Q: The target is a homolog of the transcriptional repressor SmtB, from Acholeplasmataceae: MACKENCNCTLFHKDVIDKVENKMKDDKTYIEISELLKVMSDLTRIKMLEAISEDELCVCDLGHVLGITKSAVSHQLKTLKKYNLVSSNRIGKMVYYKLKNKAIIDLIHASYKELRG

The starting binder is a nanobody: QVQLVESGGGSVQPGESLRLSCQASGRTFSDMSMAWYRQAPGKQRELVARIFRYGRGAYGDSAWGRFTISRDNTRNTVYLQMTSLNVEDTAVYYCNGRPWDEEGLGGDVNYWGRGTQVTVSS

Where do they meet?

A: The site includes an acidic stretch of the target, E54, D55 and E56, with D61 nearby, a strand surface carrying I91 and Y96, and the lysines K98 and K102. The nanobody reaches it through CDR2, CDR3 and some framework residues. Numbering runs sequentially along each chain, not by an antibody scheme. All structures and binding effects here come from computation, not measurement.

Q: The binder's Y59, in CDR2, grazes the target's I91 and G92. Would the Y59R mutant be preferred over the starting design, our first baseline?

A: No, the baseline is predicted to bind better. The mutant has no reliable pose. A charged side chain may be a poor neighbor for the target's hydrophobic I91.

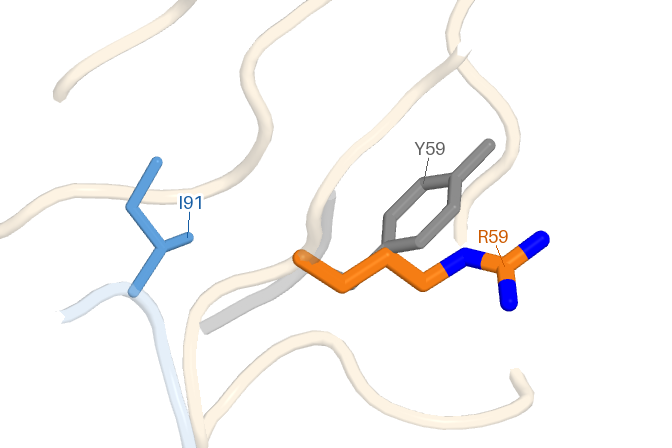
Y59R laid onto the earlier pose near the target's I91, with the old side chain gray, the new one orange and target residues blue. Here and below, any dashes link polar atoms that lie close in one sampled model; the text follows the consensus of the predictions, so the two can differ.

Q: G57F/Y59L changes that tyrosine and a CDR2 glycine that brushes the target's Y96. Does the binder bind more or less avidly?

A: Less avidly, the prediction suggests, and its placement is uncertain. Phenylalanine may crowd the loop, or leucine may be a poor substitute for the ring; the two can't be separated.

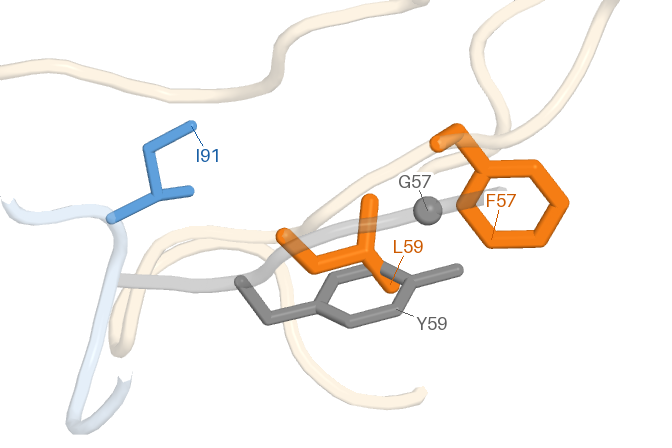
G57F/Y59L with the target's I91.

Q: In CDR2, R53 lightly touches the target's E54 and D55, and G57 its Y96. Does R53H/G57A disrupt association?

A: Yes, predicted association is disrupted, with no clear pose. Histidine gives up most of the positive charge beside an acidic patch, and alanine restricts the backbone. Either could matter.

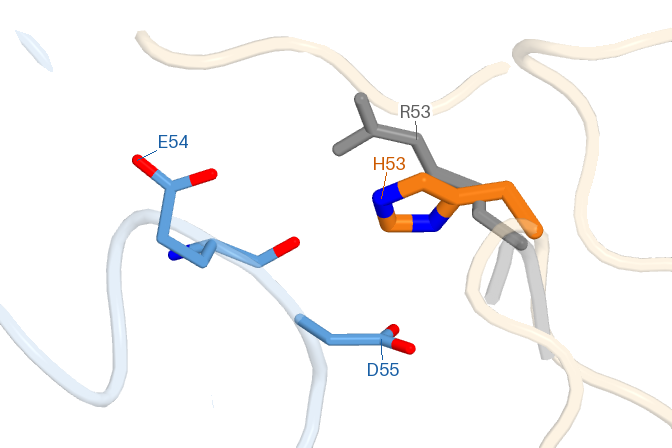
R53H laid onto the earlier pose beside the target's E54 and D55.

Q: CDR2's R56 forms a salt bridge with the target's D61, and CDR3's G107 skims the target's K98. Would R56L/G107W be preferred?

A: No, the prediction favors the baseline and leaves the mutant's position unsettled. Leucine cannot make the salt bridge, though the bulky tryptophan may also contribute.

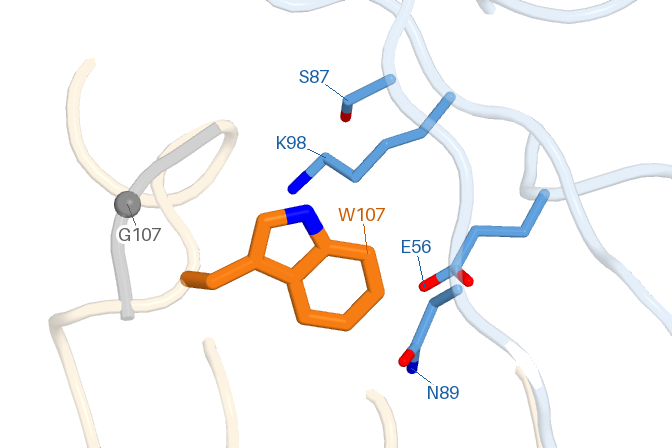
G107W with the target's E56, S87, N89 and K98.

Q: R53K/L105E changes the arginine near the target's E54 and D55, and a CDR3 leucine just touching the target's N101. Is binding more or less avid?

A: Less avid, as modelled, with no trustworthy pose. Lysine keeps the charge and glutamate adds an opposite one, but the contacts don't show which swap is responsible.

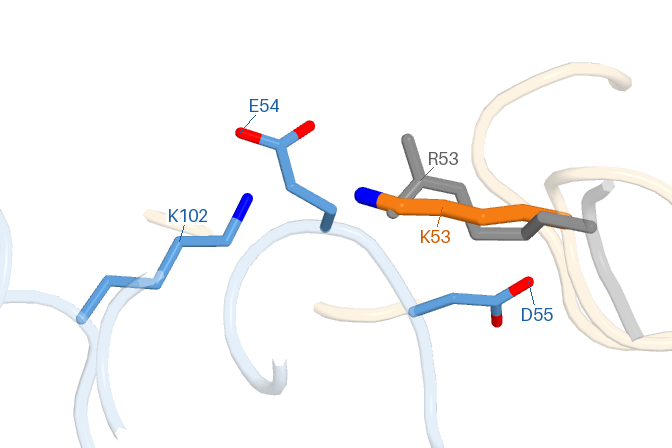
R53K with the target's E54, D55 and K102.

Q: CDR2's F52 lies against the target's E56 and Y96. Does F52R disrupt association?

A: Yes, it is predicted to, and the mutant can't be placed with confidence. Arginine might seem a natural partner for the glutamate, but this spot probably needs a flat, nonpolar ring against the target's tyrosine.

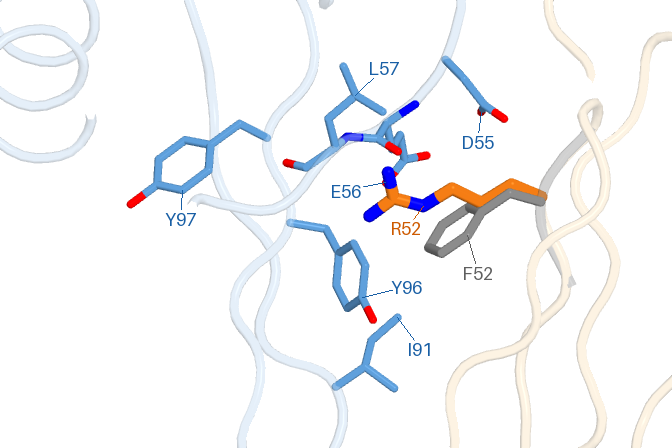
F52R laid onto the earlier pose among the target's D55, E56, L57, I91, Y96 and Y97.

Q: CDR3's G104 makes a backbone-to-backbone hydrogen bond with the target's K102. Would G104K be preferred?

A: No, the baseline is expected to bind better, and no dependable pose emerges. The swap may hinder the backbone's close approach, and it brings positive charge toward the target's K100 and K102.

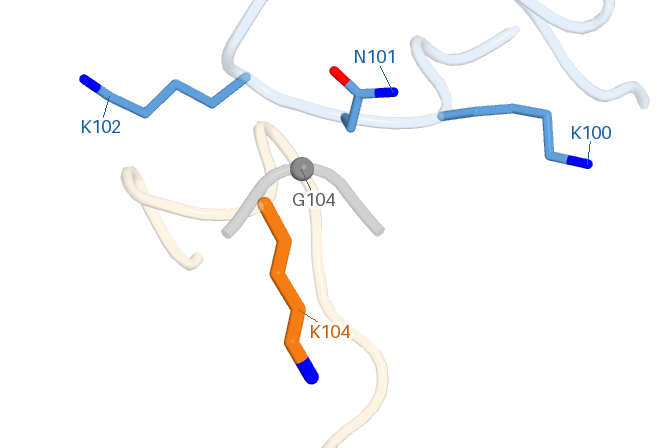
G104K with the target's K100, N101 and K102.

Q: CDR2's Y54 rests on the target's E54 and D55, hydrogen-bonding to the first and, through backbone, to the second. CDR3's G106 grazes the target's K98. After Y54L/G106Y, is binding more or less avid?

A: More avid, by prediction, so this becomes the baseline. The binder's L54 keeps the packing and the backbone bond, suggesting that the lost bond to the target's E54 is dispensable. The new Y106 makes no steady contact. Neither swap can be credited alone, and the contacts don't explain the gain.

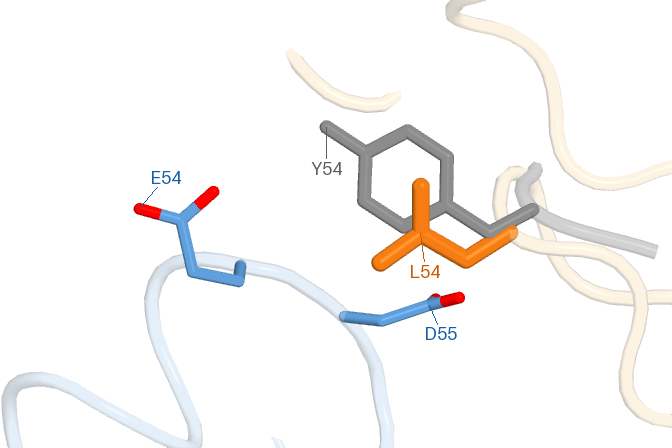
Y54L with the target's E54 and D55.

Q: In CDR2, F52 packs against the target's E56 and Y96, and A58 against its I91 and Y96. Does F52L/A58V disrupt association?

A: Yes, predicted association is severely disrupted, leaving no reliable pose. Both swaps stay hydrophobic, so shape probably matters: leucine lacks the flat face, and valine adds bulk where alanine already touches the target.

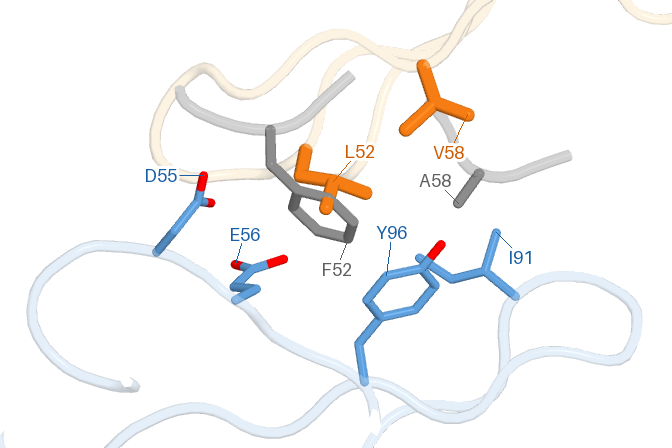
F52L/A58V with the target's D55, E56, I91 and Y96.

Q: In this baseline, the binder's R53 forms a salt bridge with the target's E54 and hydrogen-bonds to its backbone. Would R53T be preferred?

A: No, the baseline is predicted to bind far better, and the mutant's pose is uncertain. Threonine is short and neutral, so this lone swap suggests that the position needs reach, positive charge or both.

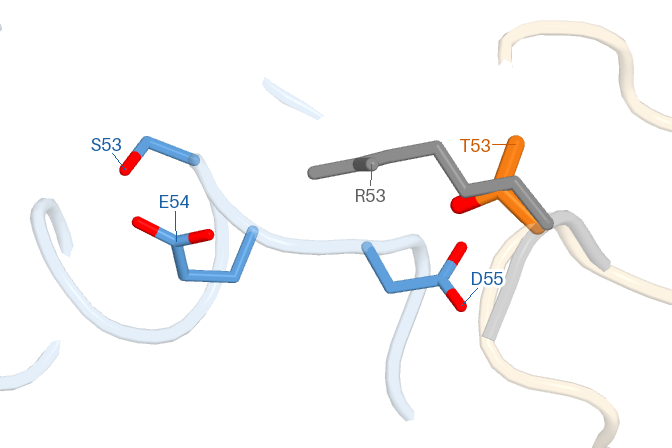
R53T laid onto the earlier pose beside the target's S53, E54 and D55.

Q: The binder's L54 sits on the target's E54 and D55, with a backbone bond to the latter, which the binder's G55 also brushes. After L54I/G55K, is binding more or less avid?

A: Less avid, the modelling indicates, without a settled pose. Isoleucine branches next to the backbone and lysine replaces a flexible glycine, so either could distort CDR2. Adding positive charge near the acidic patch is apparently not enough.

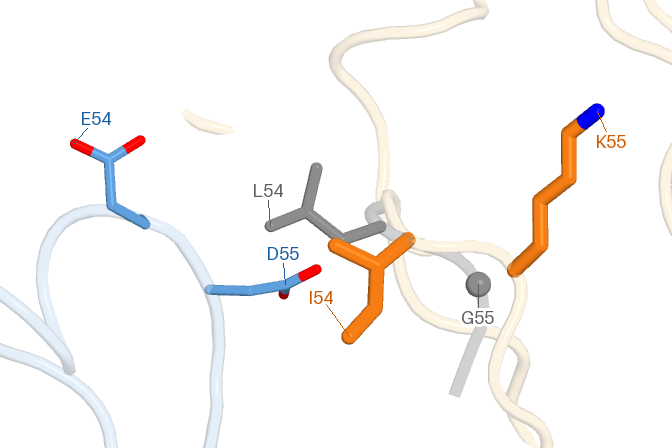
L54I/G55K with the target's E54 and D55.

Q: R53N/G57D replaces the arginine paired with the target's E54 and the glycine skimming its Y96. Does it disrupt association?

A: Yes, heavily in the prediction, and no clear pose remains. Asparagine cannot keep the salt bridge, and aspartate adds negative charge to a loop facing acidic residues. Both may hurt.

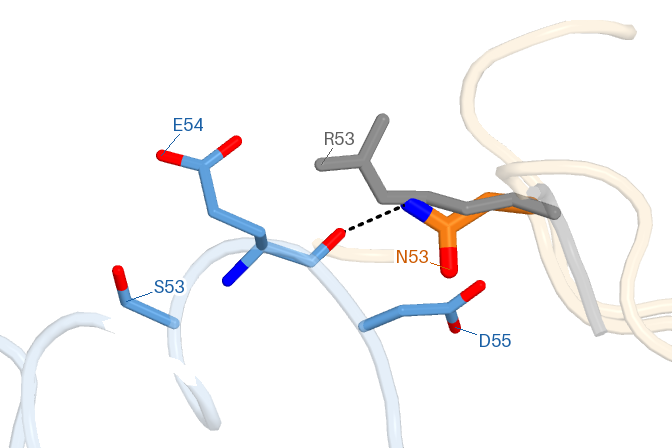
R53N with the target's S53, E54 and D55.

Q: The binder's A58 nestles against the target's I91 and Y96, and its L105 now packs against the target's N101. Would A58P/L105G be preferred?

A: No, the computed preference is strongly for the baseline, with the mutant poorly placed. Proline constrains the backbone and removes its amide hydrogen, while glycine takes away the leucine's packing. Their shares are unknown.

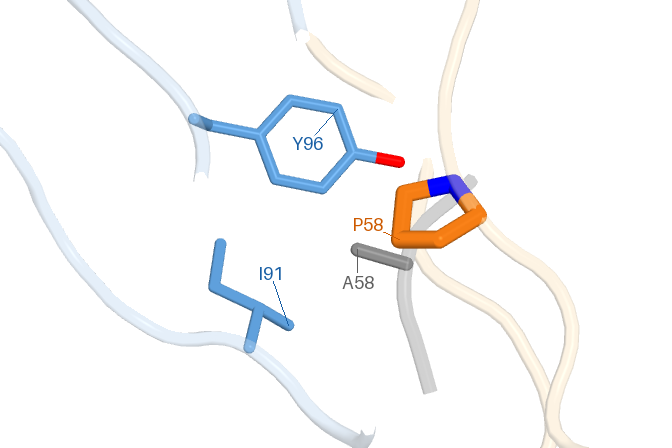
A58P with the target's I91 and Y96.

Q: CDR1's M32 has no steady target contact, while R53 holds the target's E54 by a salt bridge and a bond to its backbone. After M32F/R53K, is binding more or less avid?

A: More avid, it is predicted, and both swaps join the baseline. The binder's K53 loses the salt bridge but still bonds to the backbone of the target's E54, and adds a backbone hydrogen bond to D55. F32 makes no steady contact, yet the binder's Y106 now packs against the target's K100, N101 and K102. The loops may have resettled. R53K lost earlier with another partner and background, so lysine can't simply take the credit.

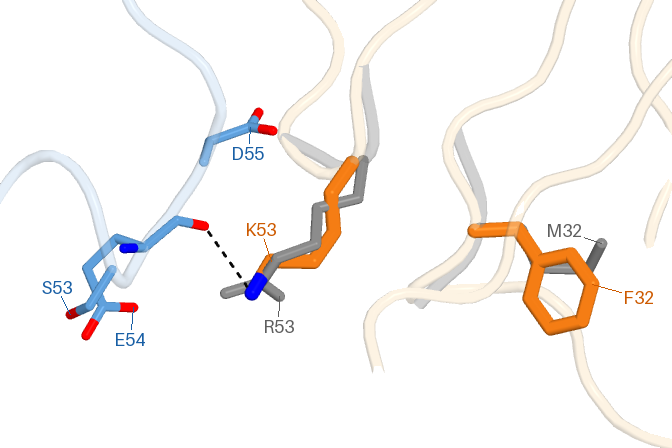
M32F/R53K with the target's S53, E54 and D55.

Q: CDR3's W100 covers the target's S53 through E56 and hydrogen-bonds to the backbone of S53. The binder's G57 still grazes the target's Y96. Does G57L/W100D disrupt association?

A: Yes, the predicted disruption is large, with no dependable pose. Aspartate trades a broad ring for a small negative group beside acidic residues, a likely penalty, though leucine in place of glycine may add to it.

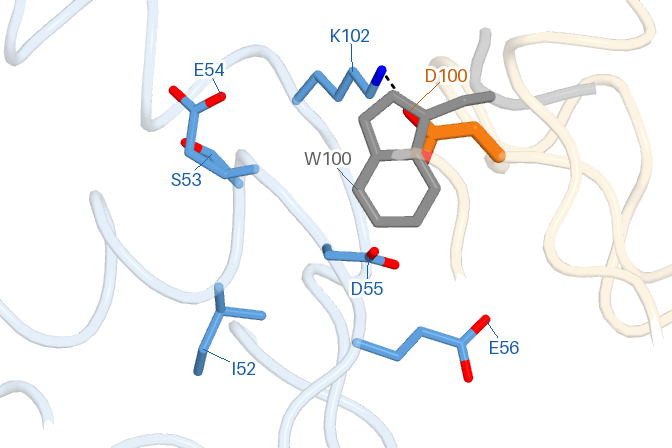
W100D with the target's I52, S53, E54, D55, E56 and K102.

Q: The binder's R56 pairs with the target's D61, and A58 touches the target's I91 and Y96. Would R56L/A58F be preferred?

A: No, the baseline is expected to bind much better, and the mutant finds no convincing pose. Leucine again rules out the salt bridge, and phenylalanine probably overfills the alanine's space.

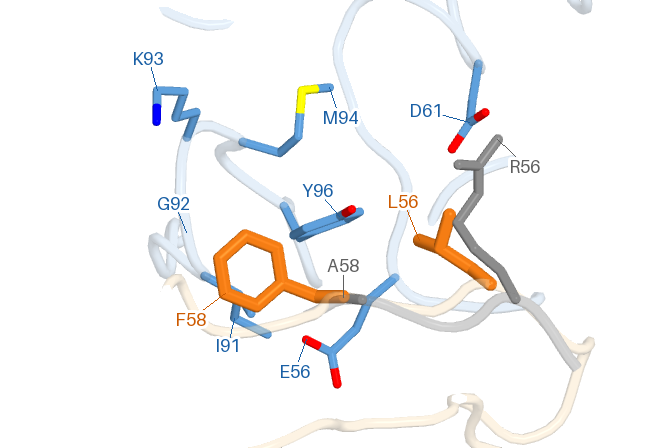
R56L/A58F laid onto the earlier pose with the target's E56, D61, I91, G92, K93, M94 and Y96.

Q: CDR3's P99 makes no steady contact with the target. After P99G, is binding more or less avid?

A: Far more avid, by prediction, making this the baseline. G99 has no steady contact either, but its neighbors shift. The binder's W100 releases the target's D55 and the backbone of S53, and the binder's K53 takes up both. The binder's R98 now packs against the target's K98 without their like charges sitting close. Removing the rigid proline probably lets CDR3 find a better fit.

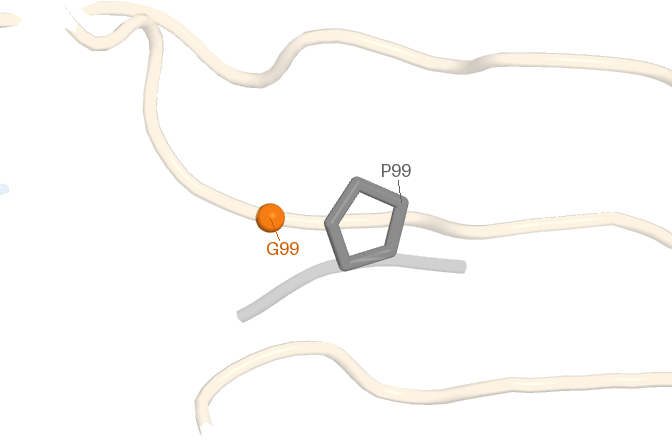
P99G, with no target residue close enough to be drawn.

Q: CDR1's S33 lightly touches the target's E56, and CDR3's Y106 has no steady contact in this baseline. Does S33I/Y106R disrupt association?

A: Yes, predicted association is greatly weakened. The binder's I33 packs against the target's E56, its R106 only grazes N101, and its R98 again brings like charge close to the target's K98. That repulsion, or a nonpolar group crowding the glutamate, could be responsible.

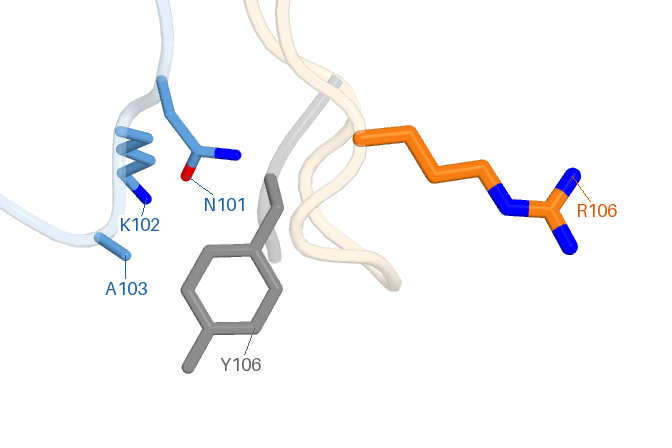
Y106R with the target's N101, K102 and A103.

Q: Which design comes out best overall?

A: The one carrying M32F/R53K/Y54L/P99G/G106Y. It is predicted to bind far better than the start, though its modelled interface is only moderately certain.

Its sequence is: QVQLVESGGGSVQPGESLRLSCQASGRTFSDFSMAWYRQAPGKQRELVARIFKLGRGAYGDSAWGRFTISRDNTRNTVYLQMTSLNVEDTAVYYCNGRGWDEEGLYGDVNYWGRGTQVTVSS

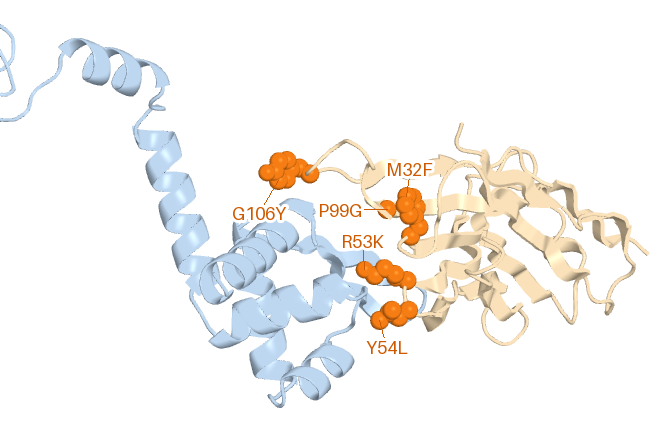
The final complex, with the target pale blue, the binder pale orange and side chains that differ from the start as orange spheres.

Q: What does this target want from a binder?

A: The predictions favor close nonpolar packing on the target's I91 and Y96, supplied by the binder's aromatic F52 and small A58, with framework L47 and R50 also against I91. Along the acidic stretch they favor a long, positive side chain at binder position 53 and accept leucine at 54, both making backbone hydrogen bonds to the target's D55. The binder's R56, R98 and D108 form salt bridges with the target's D61, E56 and K98, respectively.

In CDR3 they favor glycine over proline at binder position 99, beside a large ring, W100, that ends up against the target's L99 through K102 and I105.

They disfavor arginine at binder positions 52 or 59, threonine at 53 and lysine at 104. Replacing the binder's G57, R56 or W100, or enlarging A58, also looks unwise, though that evidence comes only from paired swaps.